The binder covers a patch on a thioredoxin-like fold domain-containing protein from Nitrospinota. The patch consists of a strand and the loop that follows it, bordered by a charged loop and a helix bearing several basic side chains.

Target sequence: MPATIVIEILTKNDCCLCDDIKEIVNRVLPDYPVKLVITDIESDPTLYEKFKERIPVLKINGIESFVYKANETTLRHKLDRLKQEVI

Starting binder, 90 residues: FILRYIEALRVLAENLDDPDVSDRTLRKEAIDTLEIIARRAKRRRDDPRARRVRRILNRKIRIIKSQPRVTARELKRYVNEIIREFKRIA

Predicted structure:
Amino acid sequence: MPATIVIEILTKNDCCLCDDIKEIVNRVLPDYPVKLVITDIESDPTLYEKFKERIPVLKINGIESFVYKANETTLRHKLDRLKQEVI
Amino acid sequence: FILRYIEALRVLAENLDDPDVSDRTLRKEAIDTLEIIARRAKRRRDDPRARRVRRILNRKIRIIKSQPRVTARELKRYVNEIIREFKRIA
């Protein structure tokens, strides 16, 4: 089975930037072997304190790759490099 | 709060090292990130350091906006300067 790239978005409710980053990820998802995980930082006080001033955070395979906004071009470059490694 | 901004700026600095992304795109990413931090700091009326944070950010944003052909290397230098200034007031 091919390896799956994991994208995790750390979010909270009432977050316009969170909605924007989700839209970008949704445009990219069909082109890559990506599993999307949405994590609500309000569900865990430790997570909330760690991230509340810098959400959304987009992690790719556990690495924080974007904070606040993602750029679709940069995101695709990062995923392209990982897709080459999945072969 | 200032430590969280530093963490966000470190992620930005790492992205500025991406050789496959144009300087123009990286300039936009830097401006967007700095403007978001400045807006969030404006909402921190409970801490007088927020005014200093905003002043630092707005100065760098103005400089970057005046340089439509700024390079990724220059952008990274600006971001690292902001990080150093934030560490002094954190």
């Amino acid at each position: 089975m091919p390896a799956t790239i994991v994208i995790e978005i750390l979010t909270k409710n009432d977050c316009c930037l969170c909605d924007d980053i989700k839209e970008i990820v949704n445009r990219v998802l069909p082109d890559y072997p990506v599993k999307l995980v949405i994590t609500d930082i309000e569900s865990d006080p430790t997570l909330y304190e760690k991230f509340k001033e810098r959400i959304p955070v987009l992690k790719i395979n556990g690495i924080e790759s974007f904070v606040y906004k993602a750029n679709e071009t940069t995101l695709r470059h990062k995923l392209d490099r990982l897709k080459q490694e999945v072969i | 709060f200032i430590l969280r901004y530093i963490e966000a700026l470190r992620v930005l600095a790492e992205n500025l090292d991406d050789p496959d992304v144009s300087d123009r795109t990286l300039r936009k990413e830097a401006i967007d990130t700095l403007e978001i931090i400045a807006r969030r700091a404006k909402r921190r009326r409970d801490d007088p350091r927020a005014r200093r944070v905003r002043r630092i950010l707005n100065r760098k944003i103005r400089i970057i906006k005046s340089q439509p052909r700024v390079t990724a290397r220059e952008l990274k230098r600006y971001v690292n300067e902001i990080i150093r200034e934030f560490k002094r007031i954190a």

The binder's first helix lies along target residues E64 to V67 and reaches the stretch from E49 to R54. Its second helix crosses the target's Y68 and K69, while the connecting loop faces H77 and R81. All structures and binding outcomes here are computational estimates, and none has been measured.

## Variant 1: positions 15 and 29

For the variant with N to Y at position 15 and E to T at position 29, predicted affinity falls relative to the starting design. Binder N15 hydrogen-bonds to the target's S65 backbone and K78, while E29 rests against target N71 and hydrogen-bonds to T74. The variant cannot be placed reliably on the target, so disruption of these bonds is only an inference. The starting design remains the running best.

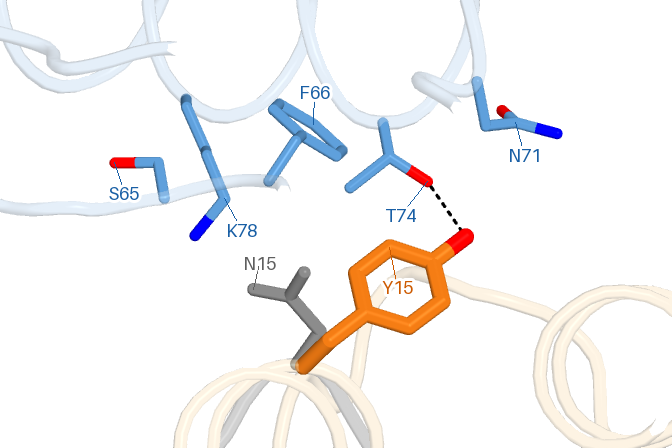
N to Y at position 15 near target S65, F66, N71, T74 and K78, with the old side chain gray, the new orange and target residues blue. Only one of the repeated predictions is pictured each time, with dashes for its possible hydrogen bonds; some don't hold up in repeat predictions, and the text doesn't count them.

## Variant 2: positions 4, 15 and 90

Taken together, R to Y at position 4, N to D at position 15 and A to Q at position 90 are a predicted gain for binding. In the first helix, Y4 keeps arginine's hydrogen bond to the target's E49 backbone, loses that to K50, and adds packing against F51 and K52. D15 exchanges its predecessor's hydrogen bonds for a salt bridge with target K78. Position 90 makes no lasting contact, and binder F1 slips off target E53. No replacement can take sole credit, and all three are carried forward.

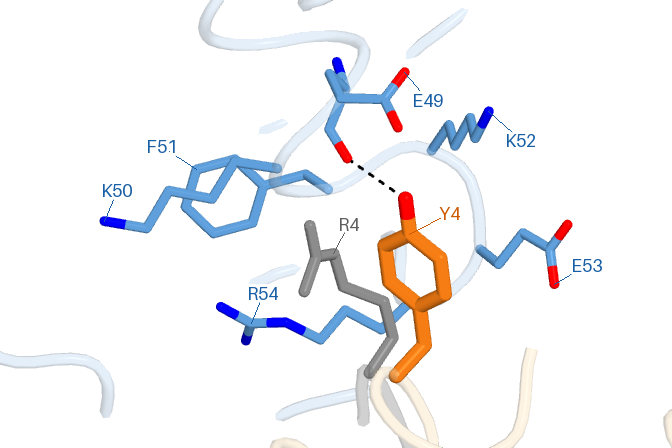
R to Y at position 4, beside target residues E49 to R54.

## Variant 3: positions 33 and 40

After T to N at position 33 and R to L at position 40, modelled affinity stands above that of the running best. In the second helix, T33 only grazes the target, whereas the N33 amide hydrogen-bonds to the backbone of target V67. L40 gives up arginine's bonds to the target's E53 and I55 backbones but still lies against Y68. The new bond, a nonpolar neighbour for the ring, or both may account for the gain. Both replacements are kept.

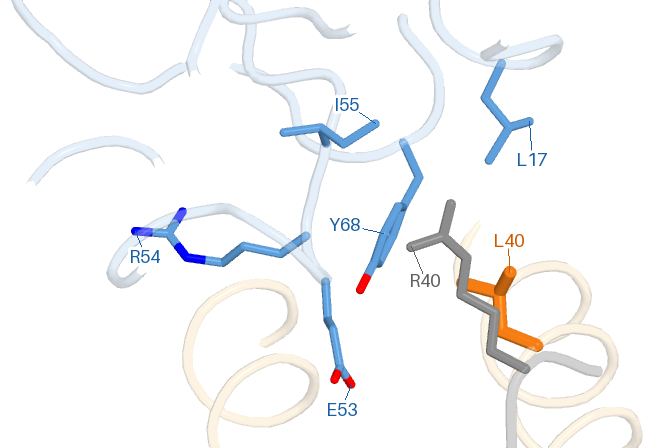
R to L at position 40, with target L17, E53, R54, I55 and Y68.

## Variant 4: positions 7 and 36

Combining E to V at position 7 with I to W at position 36 is predicted to reduce affinity sharply compared with the running best. Binder E7 leans on target R54, and I36 fits against target L17, Y68 and K69. Tryptophan may be too bulky there, and valine removes a negative charge beside an arginine, but no dependable bound structure emerges to test either idea. Neither is kept.

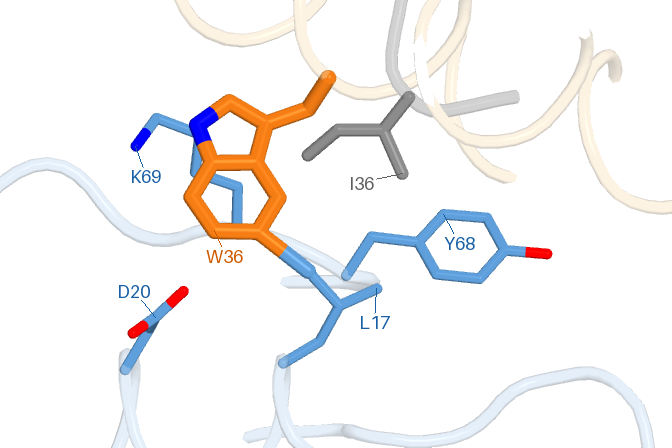
I to W at position 36, with the target's L17, D20, Y68 and K69.

## Variant 5: positions 3, 15 and 27

With L to R at position 3, D to N at position 15 and R to K at position 27, computed affinity stays about level with the running best. R3 forms a salt bridge with target E49, where leucine had no stable partner. N15 trades the salt bridge to target K78 for hydrogen bonds to K78 and the S65 backbone, and position 27 stays out of the interface. The added and exchanged contacts bring no net benefit, and the running best is unchanged.

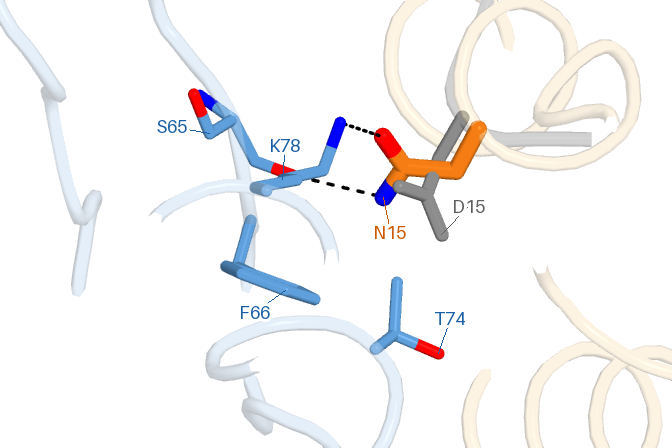
D to N at position 15, near target S65, F66, T74 and K78.

## Variant 6: position 20

By this prediction, D to S at position 20 is a non-event for binding. In the binder's connecting loop, D20 touches target H77 and pairs with the charge of R81, while serine simply hydrogen-bonds to R81. A neutral polar partner apparently serves about as well as a charged one. D20 stays.

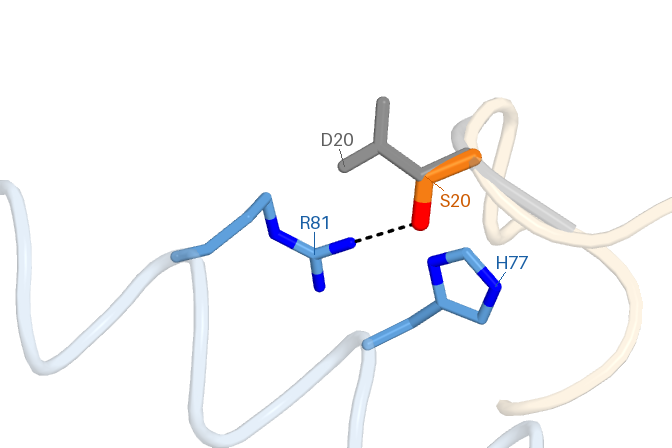
D to S at position 20, facing target H77 and R81.

## Variant 7: positions 4 and 15

After Y to S at position 4 and D to N at position 15, expected affinity stands roughly level with that of the running best. S4 retains only the contact with target E53, and N15 again hydrogen-bonds to target S65 and K78. The backbone of binder F1 gains a hydrogen bond to E53, which may offset the lost ring. Neither Y4 nor D15 appears indispensable, though both remain in the running best.

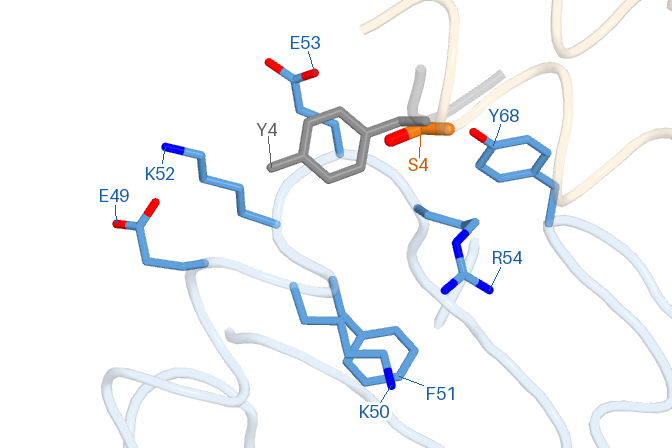
Y to S at position 4, with target residues E49 to R54 and Y68.

## Variant 8: position 1

F to P at position 1, compared with the running best, is predicted to enhance affinity for the target. The binder's terminal phenylalanine merely brushes target E53, and proline makes no persistent contact, so the contacts do not explain the gain. Proline often suits the start of a helix, which might matter here. P1 is carried forward.

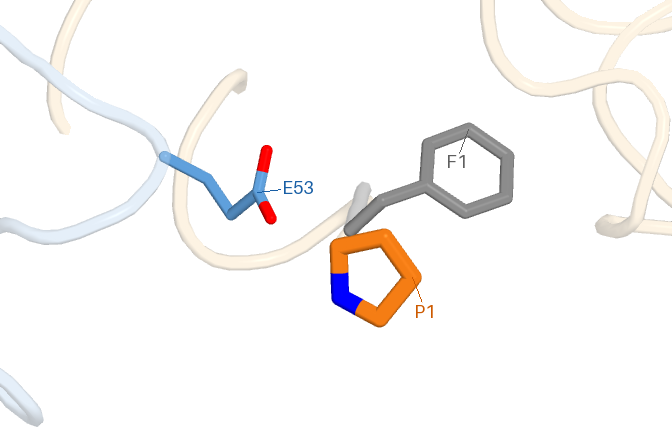
F to P at position 1, shown with target E53.

## Variant 9: position 11

For the variant with V to L at position 11, predicted affinity falls relative to the running best. From the first helix, V11 spans the target strand from E64 to V67, while leucine meets only S65 and F66. Binder Y4 also loses its hold on target E49, F51 and K52, although E7 gains a salt bridge with target R54 and D15 a contact with T74. The longer side chain probably shifts the helix on its seat. V11 is retained.

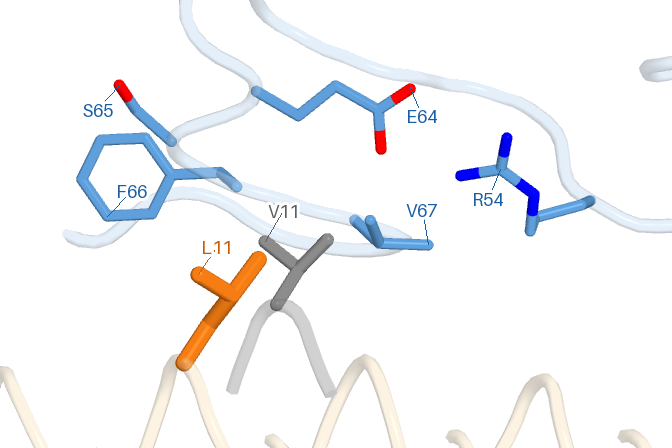
V to L at position 11, with target R54 and E64 to V67.

## Variant 10: positions 4 and 19

As modelled, Y to W at position 4 with P to E at position 19 is a loss for binding. W4 still lies along target K52 to R54 but lacks tyrosine's contact with F51 and its hydrogen bond to the E49 backbone. In the binder's loop, P19 skims target R81, and E19 finds no regular partner. Since the serine variant tolerates losing the same tyrosine contacts, tryptophan's bulk or a loop loosened without proline seems a likelier cause. Both replacements are dropped.

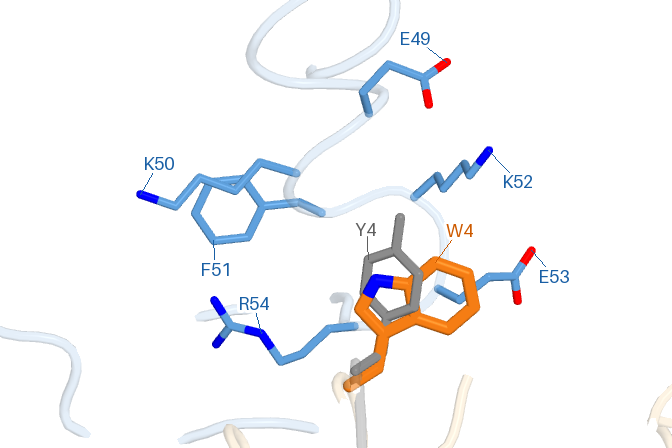
Y to W at position 4, beside target residues E49 to R54.

## Variant 11: positions 11, 25 and 29

After V to S at position 11, T to S at position 25 and E to N at position 29, predicted affinity stands far below that of the running best. No trustworthy bound arrangement is found. Binder T25 has only glancing contact with the target, so suspicion falls on the loss of V11's nonpolar packing against the strand and E29's reach to target T74. None is kept.

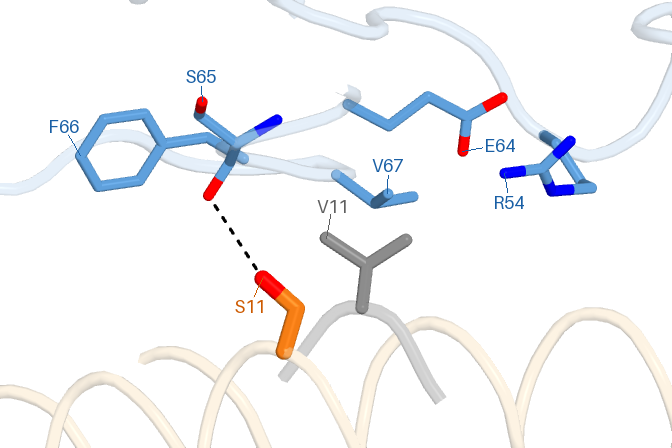
V to S at position 11, with target R54 and E64 to V67.

## Variant 12: positions 8 and 44

A to S at position 8 together with R to Q at position 44 is predicted to reduce affinity compared with the running best. In the first helix, A8 nestles against target R54, V67 and Y68, and serine loses the R54 contact. In the loop after the second helix, neutral Q44 cannot keep arginine's salt bridge with target E53 and hardly reaches it. Either loss could matter, and neither replacement is adopted.

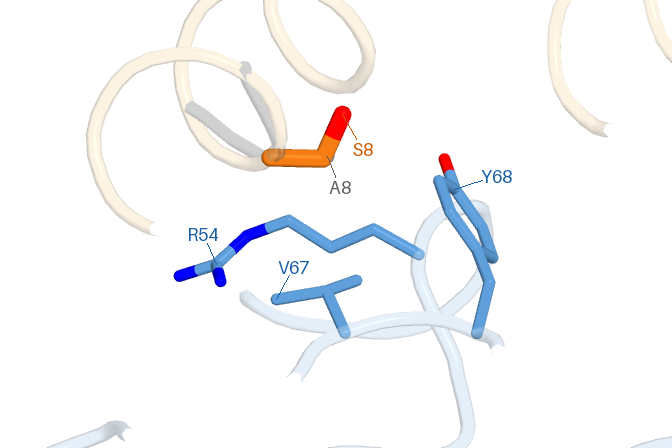
A to S at position 8, with target R54, V67 and Y68.

## Variant 13: positions 36 and 37

With I to L at position 36 and I to K at position 37, computed affinity falls steeply relative to the running best. Both binder isoleucines press on target Y68, and I36 also meets L17 and K69. The variant's placement is too uncertain to read new contacts, but a change of branching and an added charge plausibly spoil this nonpolar cluster. Both isoleucines stay.

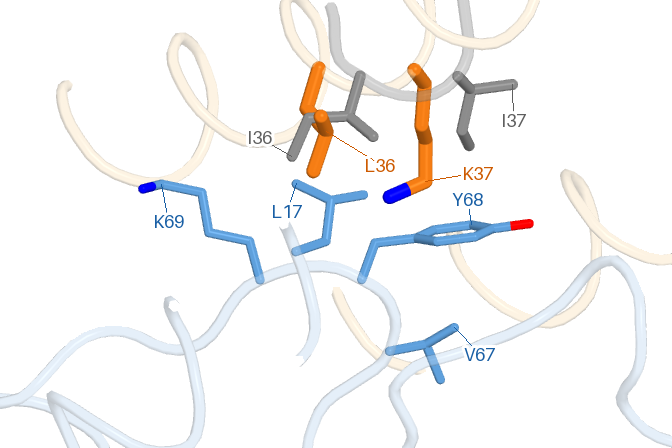
I to L at position 36 and I to K at position 37, with target L17, V67, Y68 and K69.

## Variant 14: positions 7, 11 and 29

E to Q at position 7, V to E at position 11 and E to Q at position 29 amount to a large predicted loss for binding. The complex cannot be modelled with confidence. A carboxylate would probably be costly where binder V11 sits against the target strand, though neutralizing E7 beside target R54, or E29 beside N71 and T74, may contribute. The running best is unchanged.

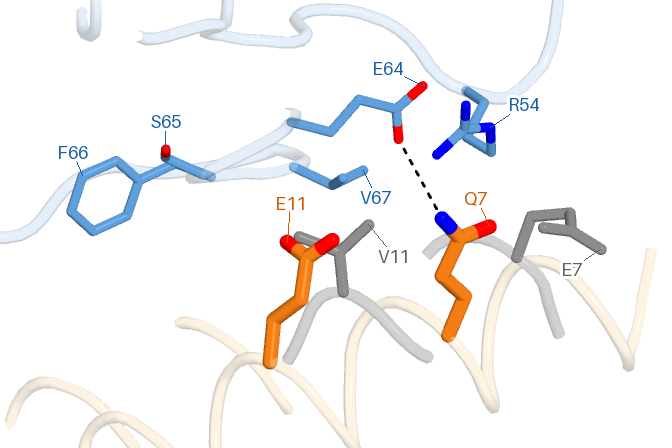
V to E at position 11 and E to Q at position 7, with target R54 and E64 to V67.

## Variant 15: position 8

After A to S at position 8 alone, modelled affinity stands below that of the running best. Serine again keeps target V67 and Y68 but loses R54, so this replacement is unfavorable even with binder R44 intact. Its hydroxyl probably fits poorly in a snug site suited to a methyl group. A8 is retained.

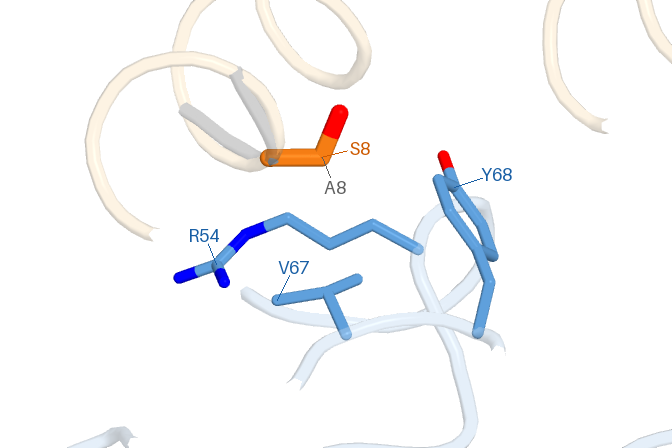
A to S at position 8, among target R54, V67 and Y68.

## Variant 16: positions 20, 29 and 37

The combination of D to S at position 20, E to Q at position 29 and I to L at position 37 is predicted to reduce affinity greatly compared with the running best. It yields no convincing bound structure. Serine at position 20 is tolerated alone, which points toward binder E29's lost charge near target N71 and T74, or I37's altered shape against Y68, without separating them. None is carried forward.

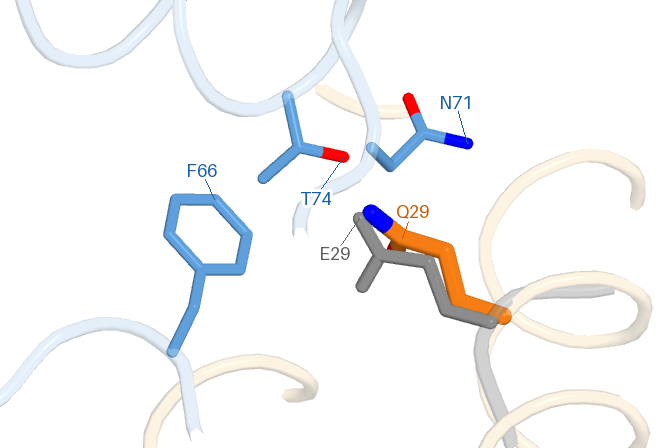
E to Q at position 29, with the variant laid onto the earlier design's pose near target F66, N71 and T74.

## The resulting design

The best design overall is variant 8, predicted to bind far better than the start, with a confidently modelled interface. It carries P1, Y4, D15, N33, L40 and Q90.

Final sequence: PILYYIEALRVLAEDLDDPDVSDRTLRKEAIDNLEIIARLAKRRRDDPRARRVRRILNRKIRIIKSQPRVTARELKRYVNEIIREFKRIQ

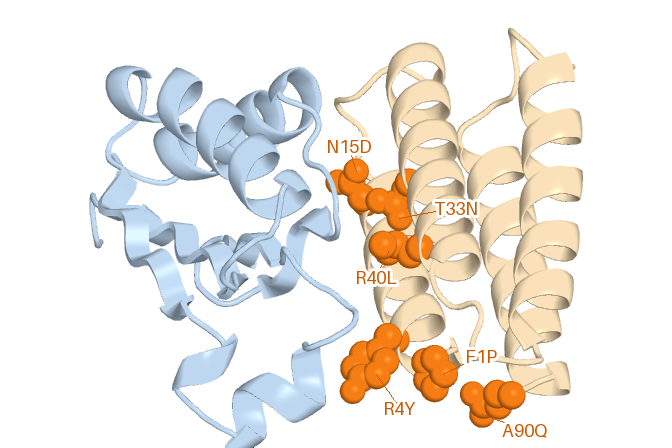
The whole final complex, with the target pale blue, the binder pale orange and side chains that differ from the start as orange spheres.

The predictions favor a closely fitted nonpolar centre. The clearest evidence concerns the binder's first helix, where alanine at position 8 outperforms serine against target R54, V67 and Y68, and valine at position 11 outperforms leucine along the strand. On the second helix, I36, I37 and L40 gather around target Y68. N33 arrives with L40, but its hydrogen bond is not a steady feature of the final complex.

Around this centre, the favored design offers largely complementary charges: binder D15, D18 and D20 toward target K78 and R81, D32 toward K69, and R44 toward E53. Neutral hydrogen-bonding residues also serve at positions 15 and 20. Tyrosine fits position 4 without appearing essential, and proline is preferred to phenylalanine at position 1.

The predictions argue for leaving binder E29, I36 and I37 in place, since every variant that alters one loses its reliable placement, although none is tested alone. The same caveat applies to avoiding tryptophan at position 4. Above all, they disfavor added bulk, polarity or charge where the binder meets the target's strand and Y68.